# Mutating a nanobody against an Akkermansia PDZ domain-containing protein

The target was a PDZ domain-containing protein from Akkermansia.

Target sequence: MPEDLGRALVIVKVQKDGPCSSAGILPGDVLLMAGGNKVDGVEKLERLLPSSGKLTVTVRRNQENRKVDLQF

Starting nanobody sequence: QLQLVESGGGLVQAGGSLRLSCTASGRPYNMGWFRQGPGKEREFVALISWSGGITYYADSVKGRFTISRDNAKNTLYLQMNSLKSEDTAVYYCAAELRAHWLVMPVDYWGKGTRVTVSS

Backbone model:
């Protein structure tokens, strides 16, 4: 039920010319996976963000999952 | 603990309009609407920043739905126009307790309000 859905992480800011913009991520995308890990909180997301290099993420948009690579 | 209470759902003919409301018991940061249709997973509908100046919409609702908020009343709204059968769903209010630079974590969900669009 609603309480059992866990946290959703909704992309709210996409910097122009940043990793998300270059990968085609849009505000409103729901972040599901990063680095092969389910992301259910801000703290986990921040541990997975690299200072440089590639991070594969899965986002949901319009009932479809999209797996994209972010380049930092 | 923040409480979110939705209202305004109901039965409406295709092409019609409904306005959903969500009253929060406190002062959340960003807020949004999600929905879950029959046999589908919960999906993003719309999001509004805590100041009200920034909004985002799923492509399926752009031009038909308008999200707004009244921070004096701690109330979030969703004006739904030109409704389609595909809009039939339980609509959930979502709220963020603490701002983040990249994402809105949904810290609280409402219980949902049902919208049924008949053809």
């Amino acid at each position: 039920m609603p309480e059992d859905l866990g946290r959703a992480l909704v992309i709210v800011k996409v910097q122009k010319d940043g990793p998300c913009s270059s990968a085609g991520i849009l505000p409103g995308d729901v972040l599901l996976m990063a680095g092969g890990n389910k992301v259910d909180g801000v703290e986990k997301l921040e541990r997975l963000l690299p200072s440089s290099g590639k991070l594969t993420v899965t986002v949901r948009r319009n009932q479809e999952n999209r797996k994209v690579d972010l380049q930092f | 603990q923040l409480q979110l209470v939705e209202s305004g759902g109901g039965l409406v003919q295709a092409g019609g309009s409904l306005r959903l409301s969500c009253t929060a018991s406190g002062r959340p940061y960003n807020m949004g609407w999600f929905r879950q249709g029959p046999g589908k997973e919960r999906e993003f509908v719309a999001l509004i920043s805590w100041s009200g100046g920034i909004t985002y919409y799923a492509d399926s609702v752009k031009g038909r739905f308008t999200i707004s908020r009244d921070n004096a009343k701690n109330t979030l709204y969703l004006q739904m126009n030109s409704l389609k059968s595909e809009d039939t769903a339980v609509y959930y209010c979502a709220a963020e307790l603490r701002a983040h630079w990249l994402v809105m974590p949904v810290d609280y969900w409402g219980k949902g309000t049902r919208v049924t669009v008949s053809s």

All structures and outcomes described here were predicted computationally, and none was measured in an experiment.

## Serine for Val103, histidine for Asp107

With serine in place of Val103 and histidine in place of Asp107, the nanobody was a poorer predicted binder. Val103 had nestled among the target's Leu9, Val10, Ile11 and Leu45, while Asp107 had formed a salt bridge with target Arg7. The variant could not be placed reliably, and losing either the hydrophobic side chain or the charge may have been responsible. The starting design remained the parent.

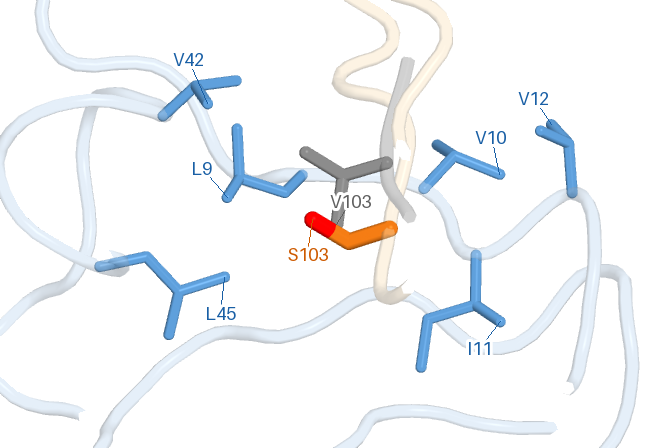
Serine (orange) in place of Val103 (gray), with target residues including Leu9, Ile11 and Leu45 in blue. Throughout, dashed lines are the polar contacts of just the one model drawn; the text follows the consensus of the predictions, so the two can differ.

## Leucine for Val106, tryptophan for Asp107

Leucine in place of Val106 and tryptophan in place of Asp107 were predicted to weaken binding and were dropped. Val106 had rested against target Ala8 and shared a backbone hydrogen bond with it. No dependable binding geometry emerged. Removing the acidic partner of target Arg7 was again a plausible cause, though this pair did not isolate it.

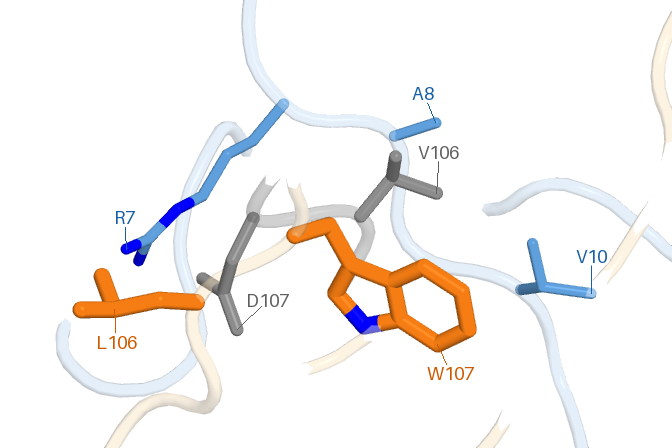
Leucine at 106 and tryptophan at 107, overlaid on the parent's pose beside target Arg7, Ala8 and Val10.

## Asparagine for Tyr29, glycine for Arg98

Asparagine in place of Tyr29 and glycine in place of Arg98 left predicted affinity about level, so the parent stayed. Neither position engaged the target consistently before or after. The binder's Leu102 picked up a contact with target Ile11, to no evident benefit.

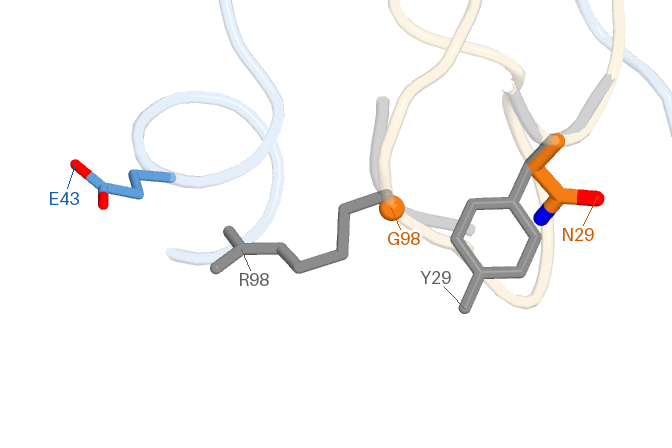
Asparagine at 29 and glycine at 98, shown with the target's Glu43.

## Alanine for Met104, glutamine for Pro105

With alanine in place of Met104 and glutamine in place of Pro105, both in the CDR3 loop, the modelled interface improved, and this variant became the parent. Position 104 kept its backbone hydrogen bond with target Val10, which needed no long side chain. Where proline had touched only target Val42, glutamine lay against Arg7, Leu9 and Val42 and hydrogen-bonded to the Val42 backbone. That extra reach probably outweighed the loosening of the binder's Leu47 from target Val12, although the alanine may also have helped.

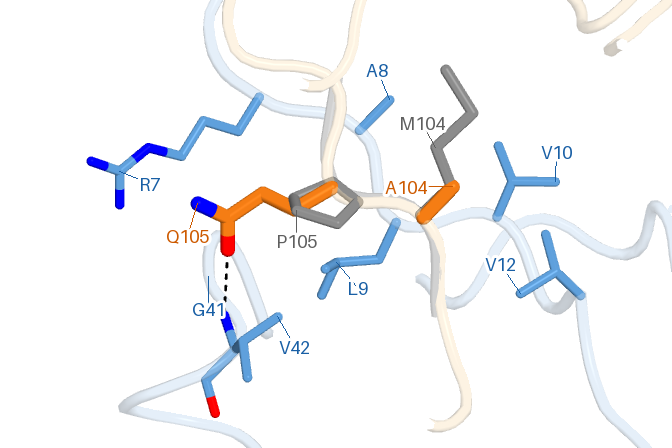
Alanine at 104 and glutamine at 105, with target Arg7, Leu9, Val10 and Val42.

## Histidine for Asn30, alanine for Leu47, phenylalanine for Gln105

The next variant carried histidine in place of Asn30, alanine in place of Leu47 and phenylalanine in place of Gln105. Predicted affinity fell sharply, and the parent was retained. Asn30 and Leu47 had only grazed the target, so suspicion fell on position 105, where a bulky ring could not reproduce glutamine's hydrogen bond. The modelled complex was too uncertain to confirm this.

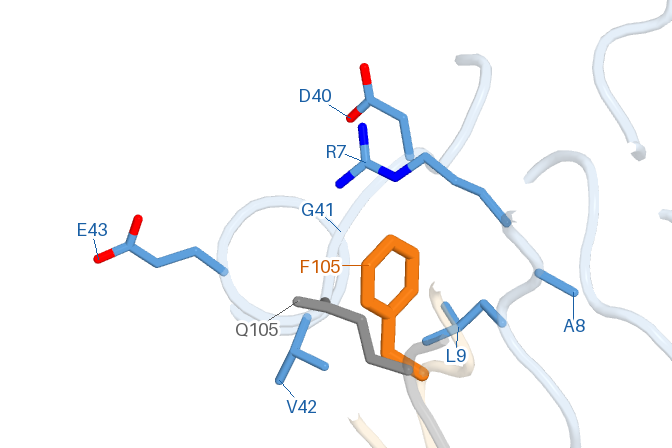
Phenylalanine in place of Gln105, with target Arg7, Leu9 and Val42.

## Tyrosine for Leu102, isoleucine for Val103

Tyrosine in place of Leu102 and isoleucine in place of Val103 were predicted to strengthen binding, and both were carried forward. Tyrosine preserved the backbone hydrogen bonds with target Val12 and Lys13 and added packing against that lysine. Isoleucine still met target Leu9 and Ile11, but traded Val10 and Leu45 for Val42. Either the ring or the additional carbon at 103 could have made the fit snugger.

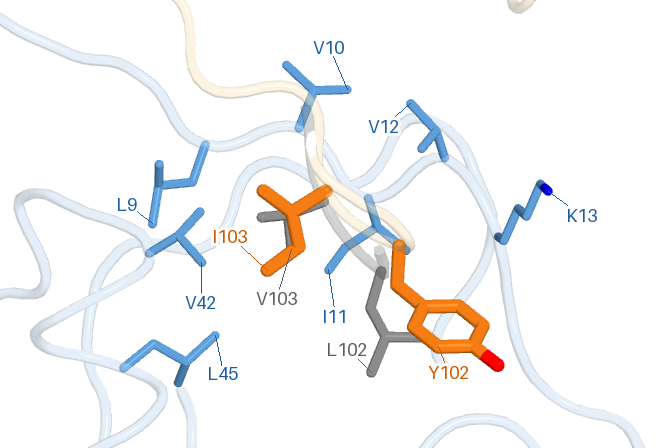
Tyrosine at 102 and isoleucine at 103, with target Leu9, Ile11, Lys13 and Val42.

## Methionine for Ile103

Methionine in place of Ile103, on its own, made a much poorer predicted binder and was discarded. Isoleucine had fitted against target Leu9, Ile11 and Val42, whereas the variant found no convincing position on the target. Since methionine is also hydrophobic, shape apparently mattered: this patch seemed to prefer a compact, beta-branched residue to a long, flexible one.

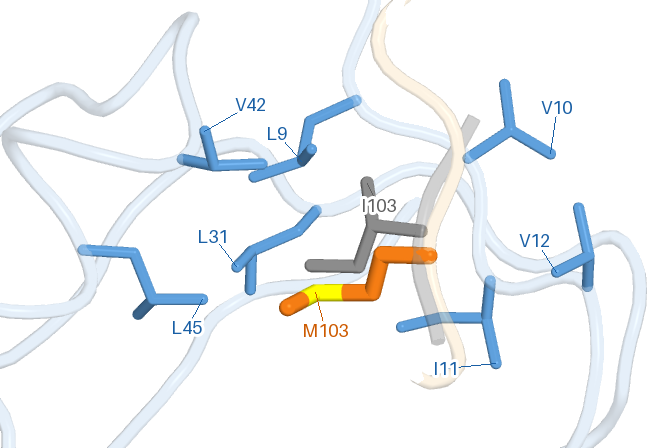
Methionine in place of Ile103, with target Leu9, Ile11, Leu31, Val42 and Leu45.

## Aspartate for His100, phenylalanine for Ile103

With aspartate in place of His100 and phenylalanine in place of Ile103, the modelled interface deteriorated badly, and neither mutation was kept. Both original residues had leaned on target Val42, and the new contacts could not be assigned with confidence. Phenylalanine may have been too large for the space isoleucine had filled, and a carboxylate beside valine may have added to the cost.

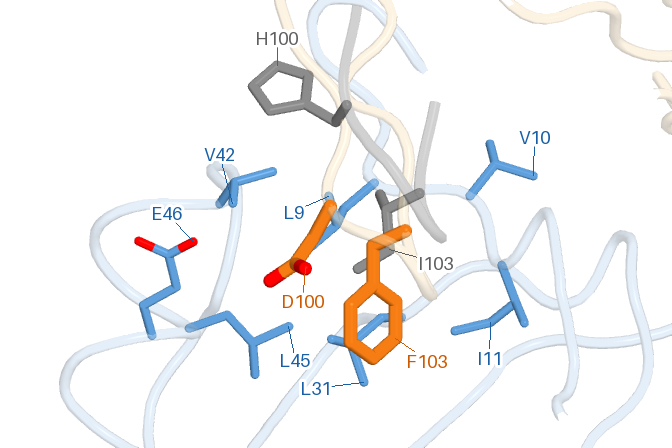
Aspartate at 100 and phenylalanine at 103, with target Leu9, Ile11, Val42 and Glu46.

## Leucine for Val106

When leucine in place of Val106 was tried alone, predicted affinity rose, giving a new parent. The backbone hydrogen bond with target Ala8 survived, but packing on Ala8 disappeared, as did the contact between binder Arg42 and target Leu5. The contacts therefore did not explain the gain. The result did suggest that tryptophan at 107 had been the liability in the earlier pairing, although the parent had since changed.

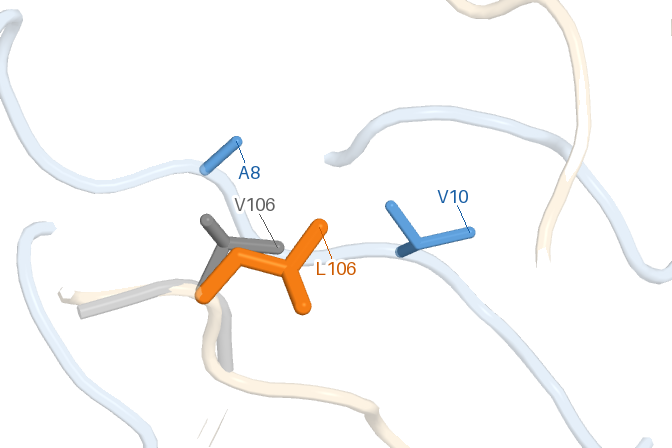
Leucine in place of Val106, beside target Ala8 and Val10.

## Aspartate for Ile54, methionine for Tyr56

Aspartate in place of Ile54 and methionine in place of Tyr56, in the CDR2 region, were predicted to boost binding and joined the parent. Position 54 made no lasting contact in either form. Methionine gave up tyrosine's hydrogen bond to the target's Val12 backbone, but still covered Val12 and Pro27 and extended to Gly28. Meanwhile, binder Phe44 lost a contact with target Val30. A flexible nonpolar chain may have followed this surface better, but its share of the gain was not established.

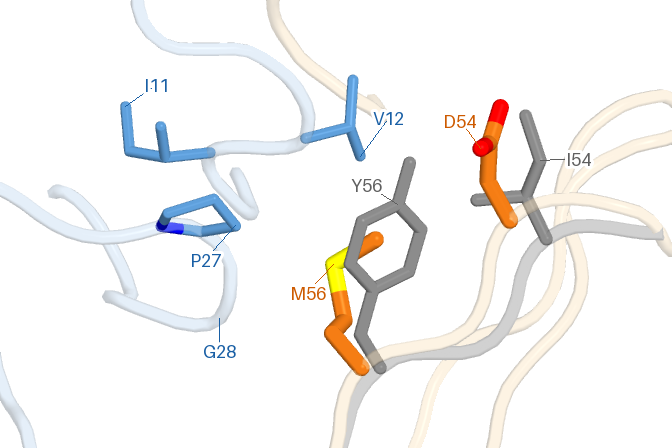
Aspartate at 54 and methionine at 56, with target Val12, Pro27 and Gly28.

## Asparagine for Ser49, arginine for Trp50, glutamate for Trp101

Asparagine in place of Ser49, arginine in place of Trp50 and glutamate in place of Trp101 together made a better predicted binder, which took over as parent. Trp101 had merely brushed target Val12 and Lys13, whereas glutamate formed a salt bridge with the lysine. Binder Met56 slipped off target Gly28. The charge pair was the most visible explanation, but indirect effects from positions 49 and 50, which had no persistent target contacts, remained possible.

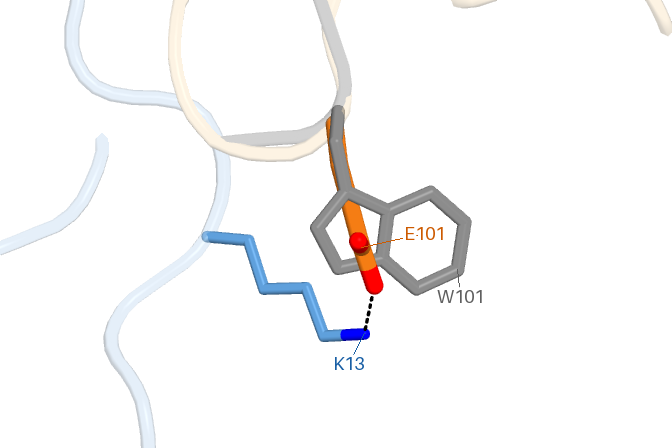
Glutamate in place of Trp101, with target Lys13.

## Glutamate for Met56, glycine for Tyr102

Glutamate in place of Met56 and glycine in place of Tyr102 made little difference to predicted binding and were not adopted. Position 56 held on to target Pro27 but released Val12. Glycine maintained the backbone hydrogen bonds with target Val12 and Lys13, although that lysine lost both the tyrosine packing and its salt bridge with binder Glu101. The main chain thus appeared to be the important part of residue 102.

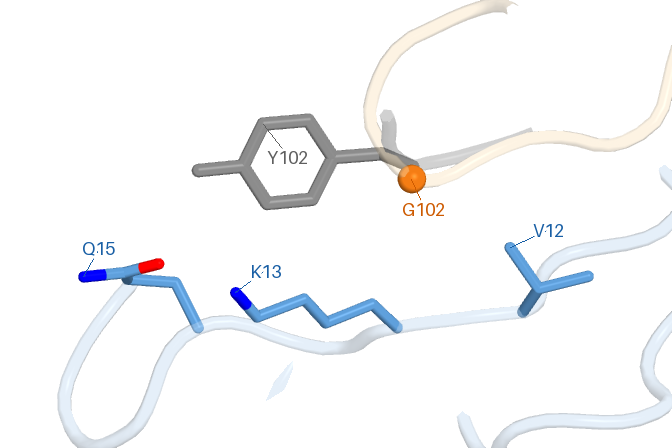
Glycine in place of Tyr102, with target Val12, Lys13 and Gln15.

## Tyrosine for Met56, proline for Gln105

Tyrosine in place of Met56 and proline in place of Gln105, both returns to starting residues, were predicted to diminish binding greatly. The parent stood. Tyrosine touched target Pro27 without recovering its old hydrogen bond, and proline kept only the packing on target Val42. The binder's His100 and Ile103 also came away from Val42, and its Phe44 from Val10. New contacts with target Val10, Val12 and Gln15 elsewhere evidently did not compensate for what looked like a broad loosening around Val42.

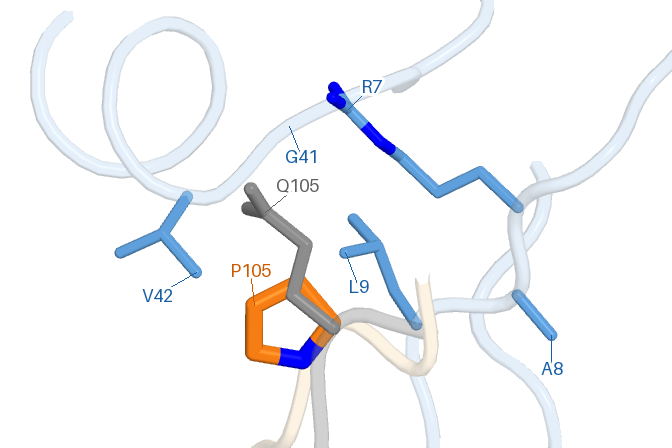
Proline in place of Gln105, with target Arg7, Leu9 and Val42.

## Valine for Glu101, isoleucine for Ala104

With valine in place of Glu101 and isoleucine in place of Ala104, predicted affinity fell steeply, and the variant was set aside. The salt bridge to target Lys13 vanished, along with a hydrogen bond between binder Asp59 and target Asn62. Isoleucine kept the backbone bond to target Val10 and added contact with Val12. Because the salt bridge had been lost before at no net cost, the branched bulk at 104 was a reasonable suspect, perhaps shifting how the nanobody sat.

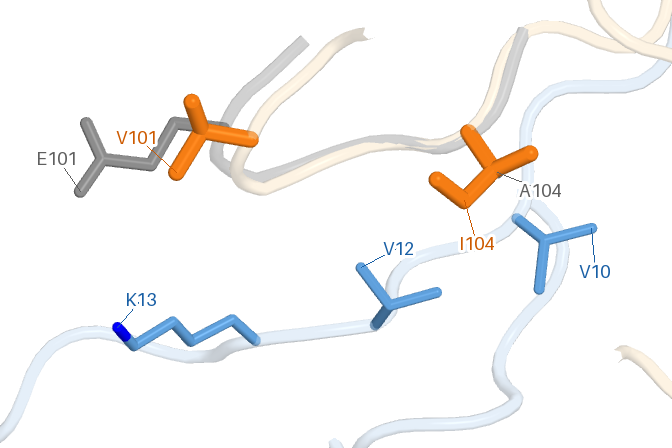
Valine at 101 and isoleucine at 104, with target Val10, Val12 and Lys13.

## Tyrosine for Asn30, alanine for Gln105

Tyrosine in place of Asn30 and alanine in place of Gln105 yielded a poorer predicted binder, leaving the parent unchanged. Tyrosine settled against target Val12, which asparagine had hardly reached. Alanine, however, only skimmed target Ala8 and Val42. Losing glutamine's packing and hydrogen bond probably cost more than the ring supplied.

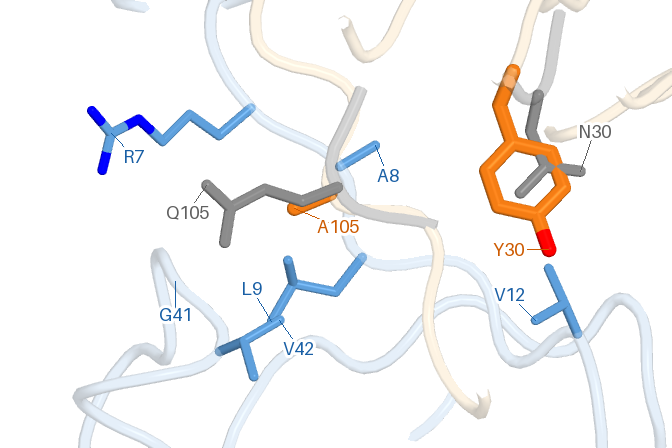
Tyrosine at 30 and alanine at 105, with target Arg7, Ala8, Leu9, Val12 and Val42.

## Phenylalanine for His100 and Tyr102

With phenylalanine in place of both His100 and Tyr102, predicted affinity held roughly steady, and the parent was kept. The new rings met the same target residues, Val42 from position 100 and Lys13 from 102, and the backbone bonds persisted. Neither histidine's polar nitrogens nor tyrosine's hydroxyl seemed necessary.

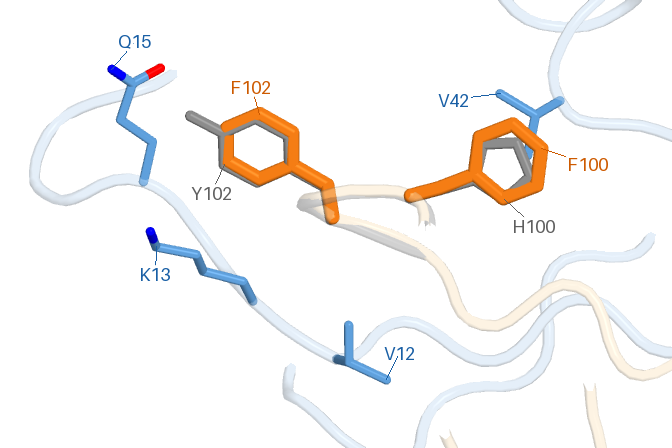
Phenylalanines at 100 and 102, with target Val12, Lys13, Gln15 and Val42.

## Tryptophan for Asn30, aspartate for Tyr102

Tryptophan in place of Asn30 and aspartate in place of Tyr102 gave a comparable predicted binder that did not displace the parent. Tryptophan gained packing on target Val12, as did binder Leu47 on Val10. Aspartate retained the backbone bonds and the contact with target Lys13, but the neighbouring Glu101 lost its salt bridge. These changes may have cancelled, or each may have mattered little.

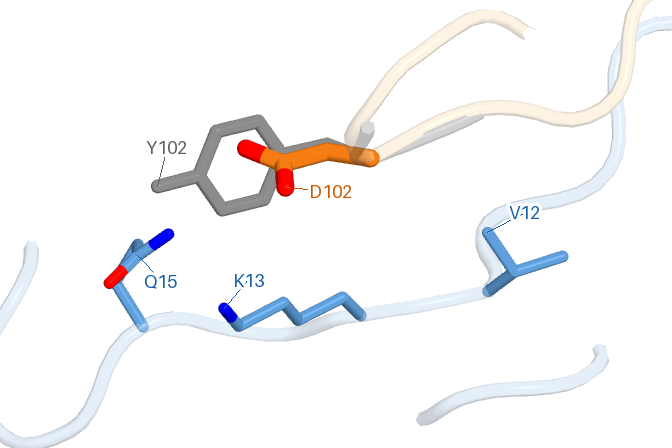
Aspartate in place of Tyr102, with target Val12, Lys13 and Gln15.

## Glycine for Tyr102, proline for Gln105

Glycine in place of Tyr102 combined with proline in place of Gln105 was predicted to weaken binding severely, and the pair was rejected. Target Lys13 lost its packing partner and salt bridge, as it had in the earlier, neutral glycine variant. That pointed to proline, which gave up target Arg7, Leu9 and the hydrogen bond to Val42. Binder Ile103 again withdrew from Val42.

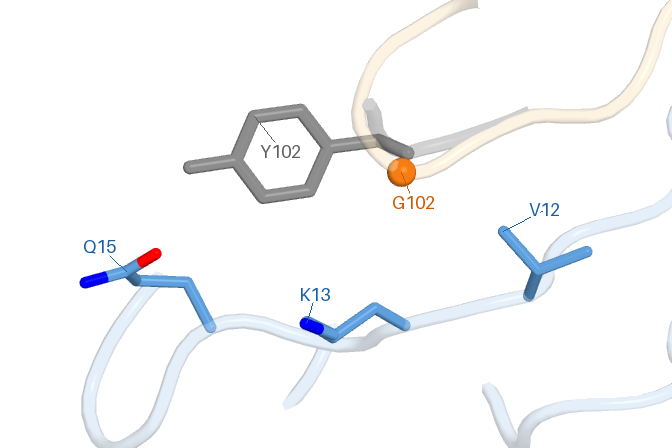
Glycine in place of Tyr102, near target Val12, Lys13 and Gln15.

## Proline for Ala99

Proline in place of Ala99 left predicted binding essentially unchanged and was not retained. Neither residue made a sustained contact with the target, which may be why a rigid ring was tolerated here. Binder Trp109 gained a contact with target Pro2 without apparent effect.

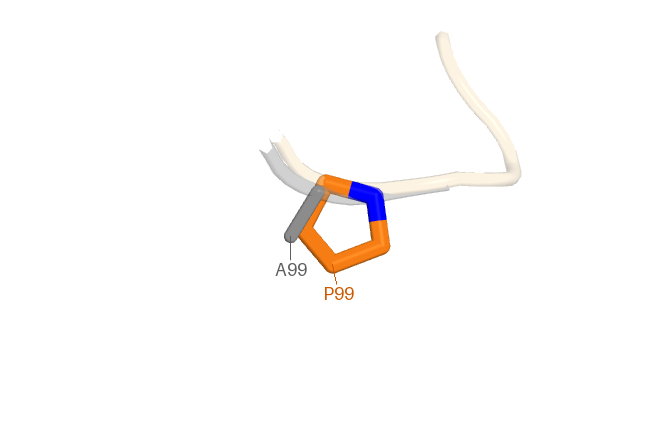
Proline in place of Ala99, with no target residue near enough to draw.

## The resulting design and what the target favored

The best design was the parent established by the mutations at 49, 50 and 101, a far better predicted binder than the starting nanobody. It carried Asn49, Arg50, Asp54, Met56, Glu101, Tyr102, Ile103, Ala104, Gln105 and Leu106, and its interface was modelled with confidence.

Final sequence: QLQLVESGGGLVQAGGSLRLSCTASGRPYNMGWFRQGPGKEREFVALINRSGGDTMYADSVKGRFTISRDNAKNTLYLQMNSLKSEDTAVYYCAAELRAHEYIAQLDYWGKGTRVTVSS

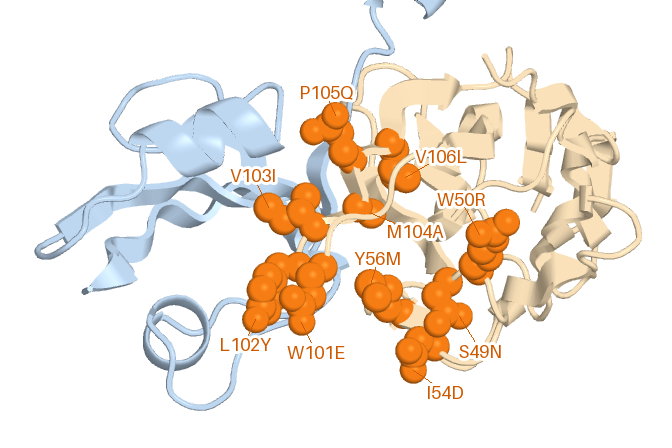
The whole final complex, with the target in pale blue, the binder in pale orange and the side chains that differ from the start as orange spheres.

The predictions favored a CDR3 running along the target's Ala8 to Lys13 segment, held by backbone hydrogen bonds from binder positions 102, 104 and 106. The side chains between them appeared most demanding. Position 103 suited isoleucine or valine against target Leu9 and Ile11, and 105 suited glutamine, which could both pack and hydrogen-bond to the target's Val42 backbone. Alanine at 104, leucine at 106 and an acid at 107 facing target Arg7 completed the favored arrangement, though only the leucine was tested alone.

Around this core, binder Phe34 and Phe44 covered target Val10, Met56 lay on Val12 and Pro27, and Glu41 paired with Arg60; of these, only position 56 was varied. Glutamate at 101 complemented target Lys13, although its salt bridge seemed dispensable. Position 102 tolerated aromatic, acidic and glycine residues, and 100 accepted either ring tried.

The predictions argued most directly against methionine at 103. On the evidence of combined mutations, they also disfavored serine or phenylalanine at 103, proline, alanine or phenylalanine at 105, loss of the acid at 107, and isoleucine at 104 together with valine at 101.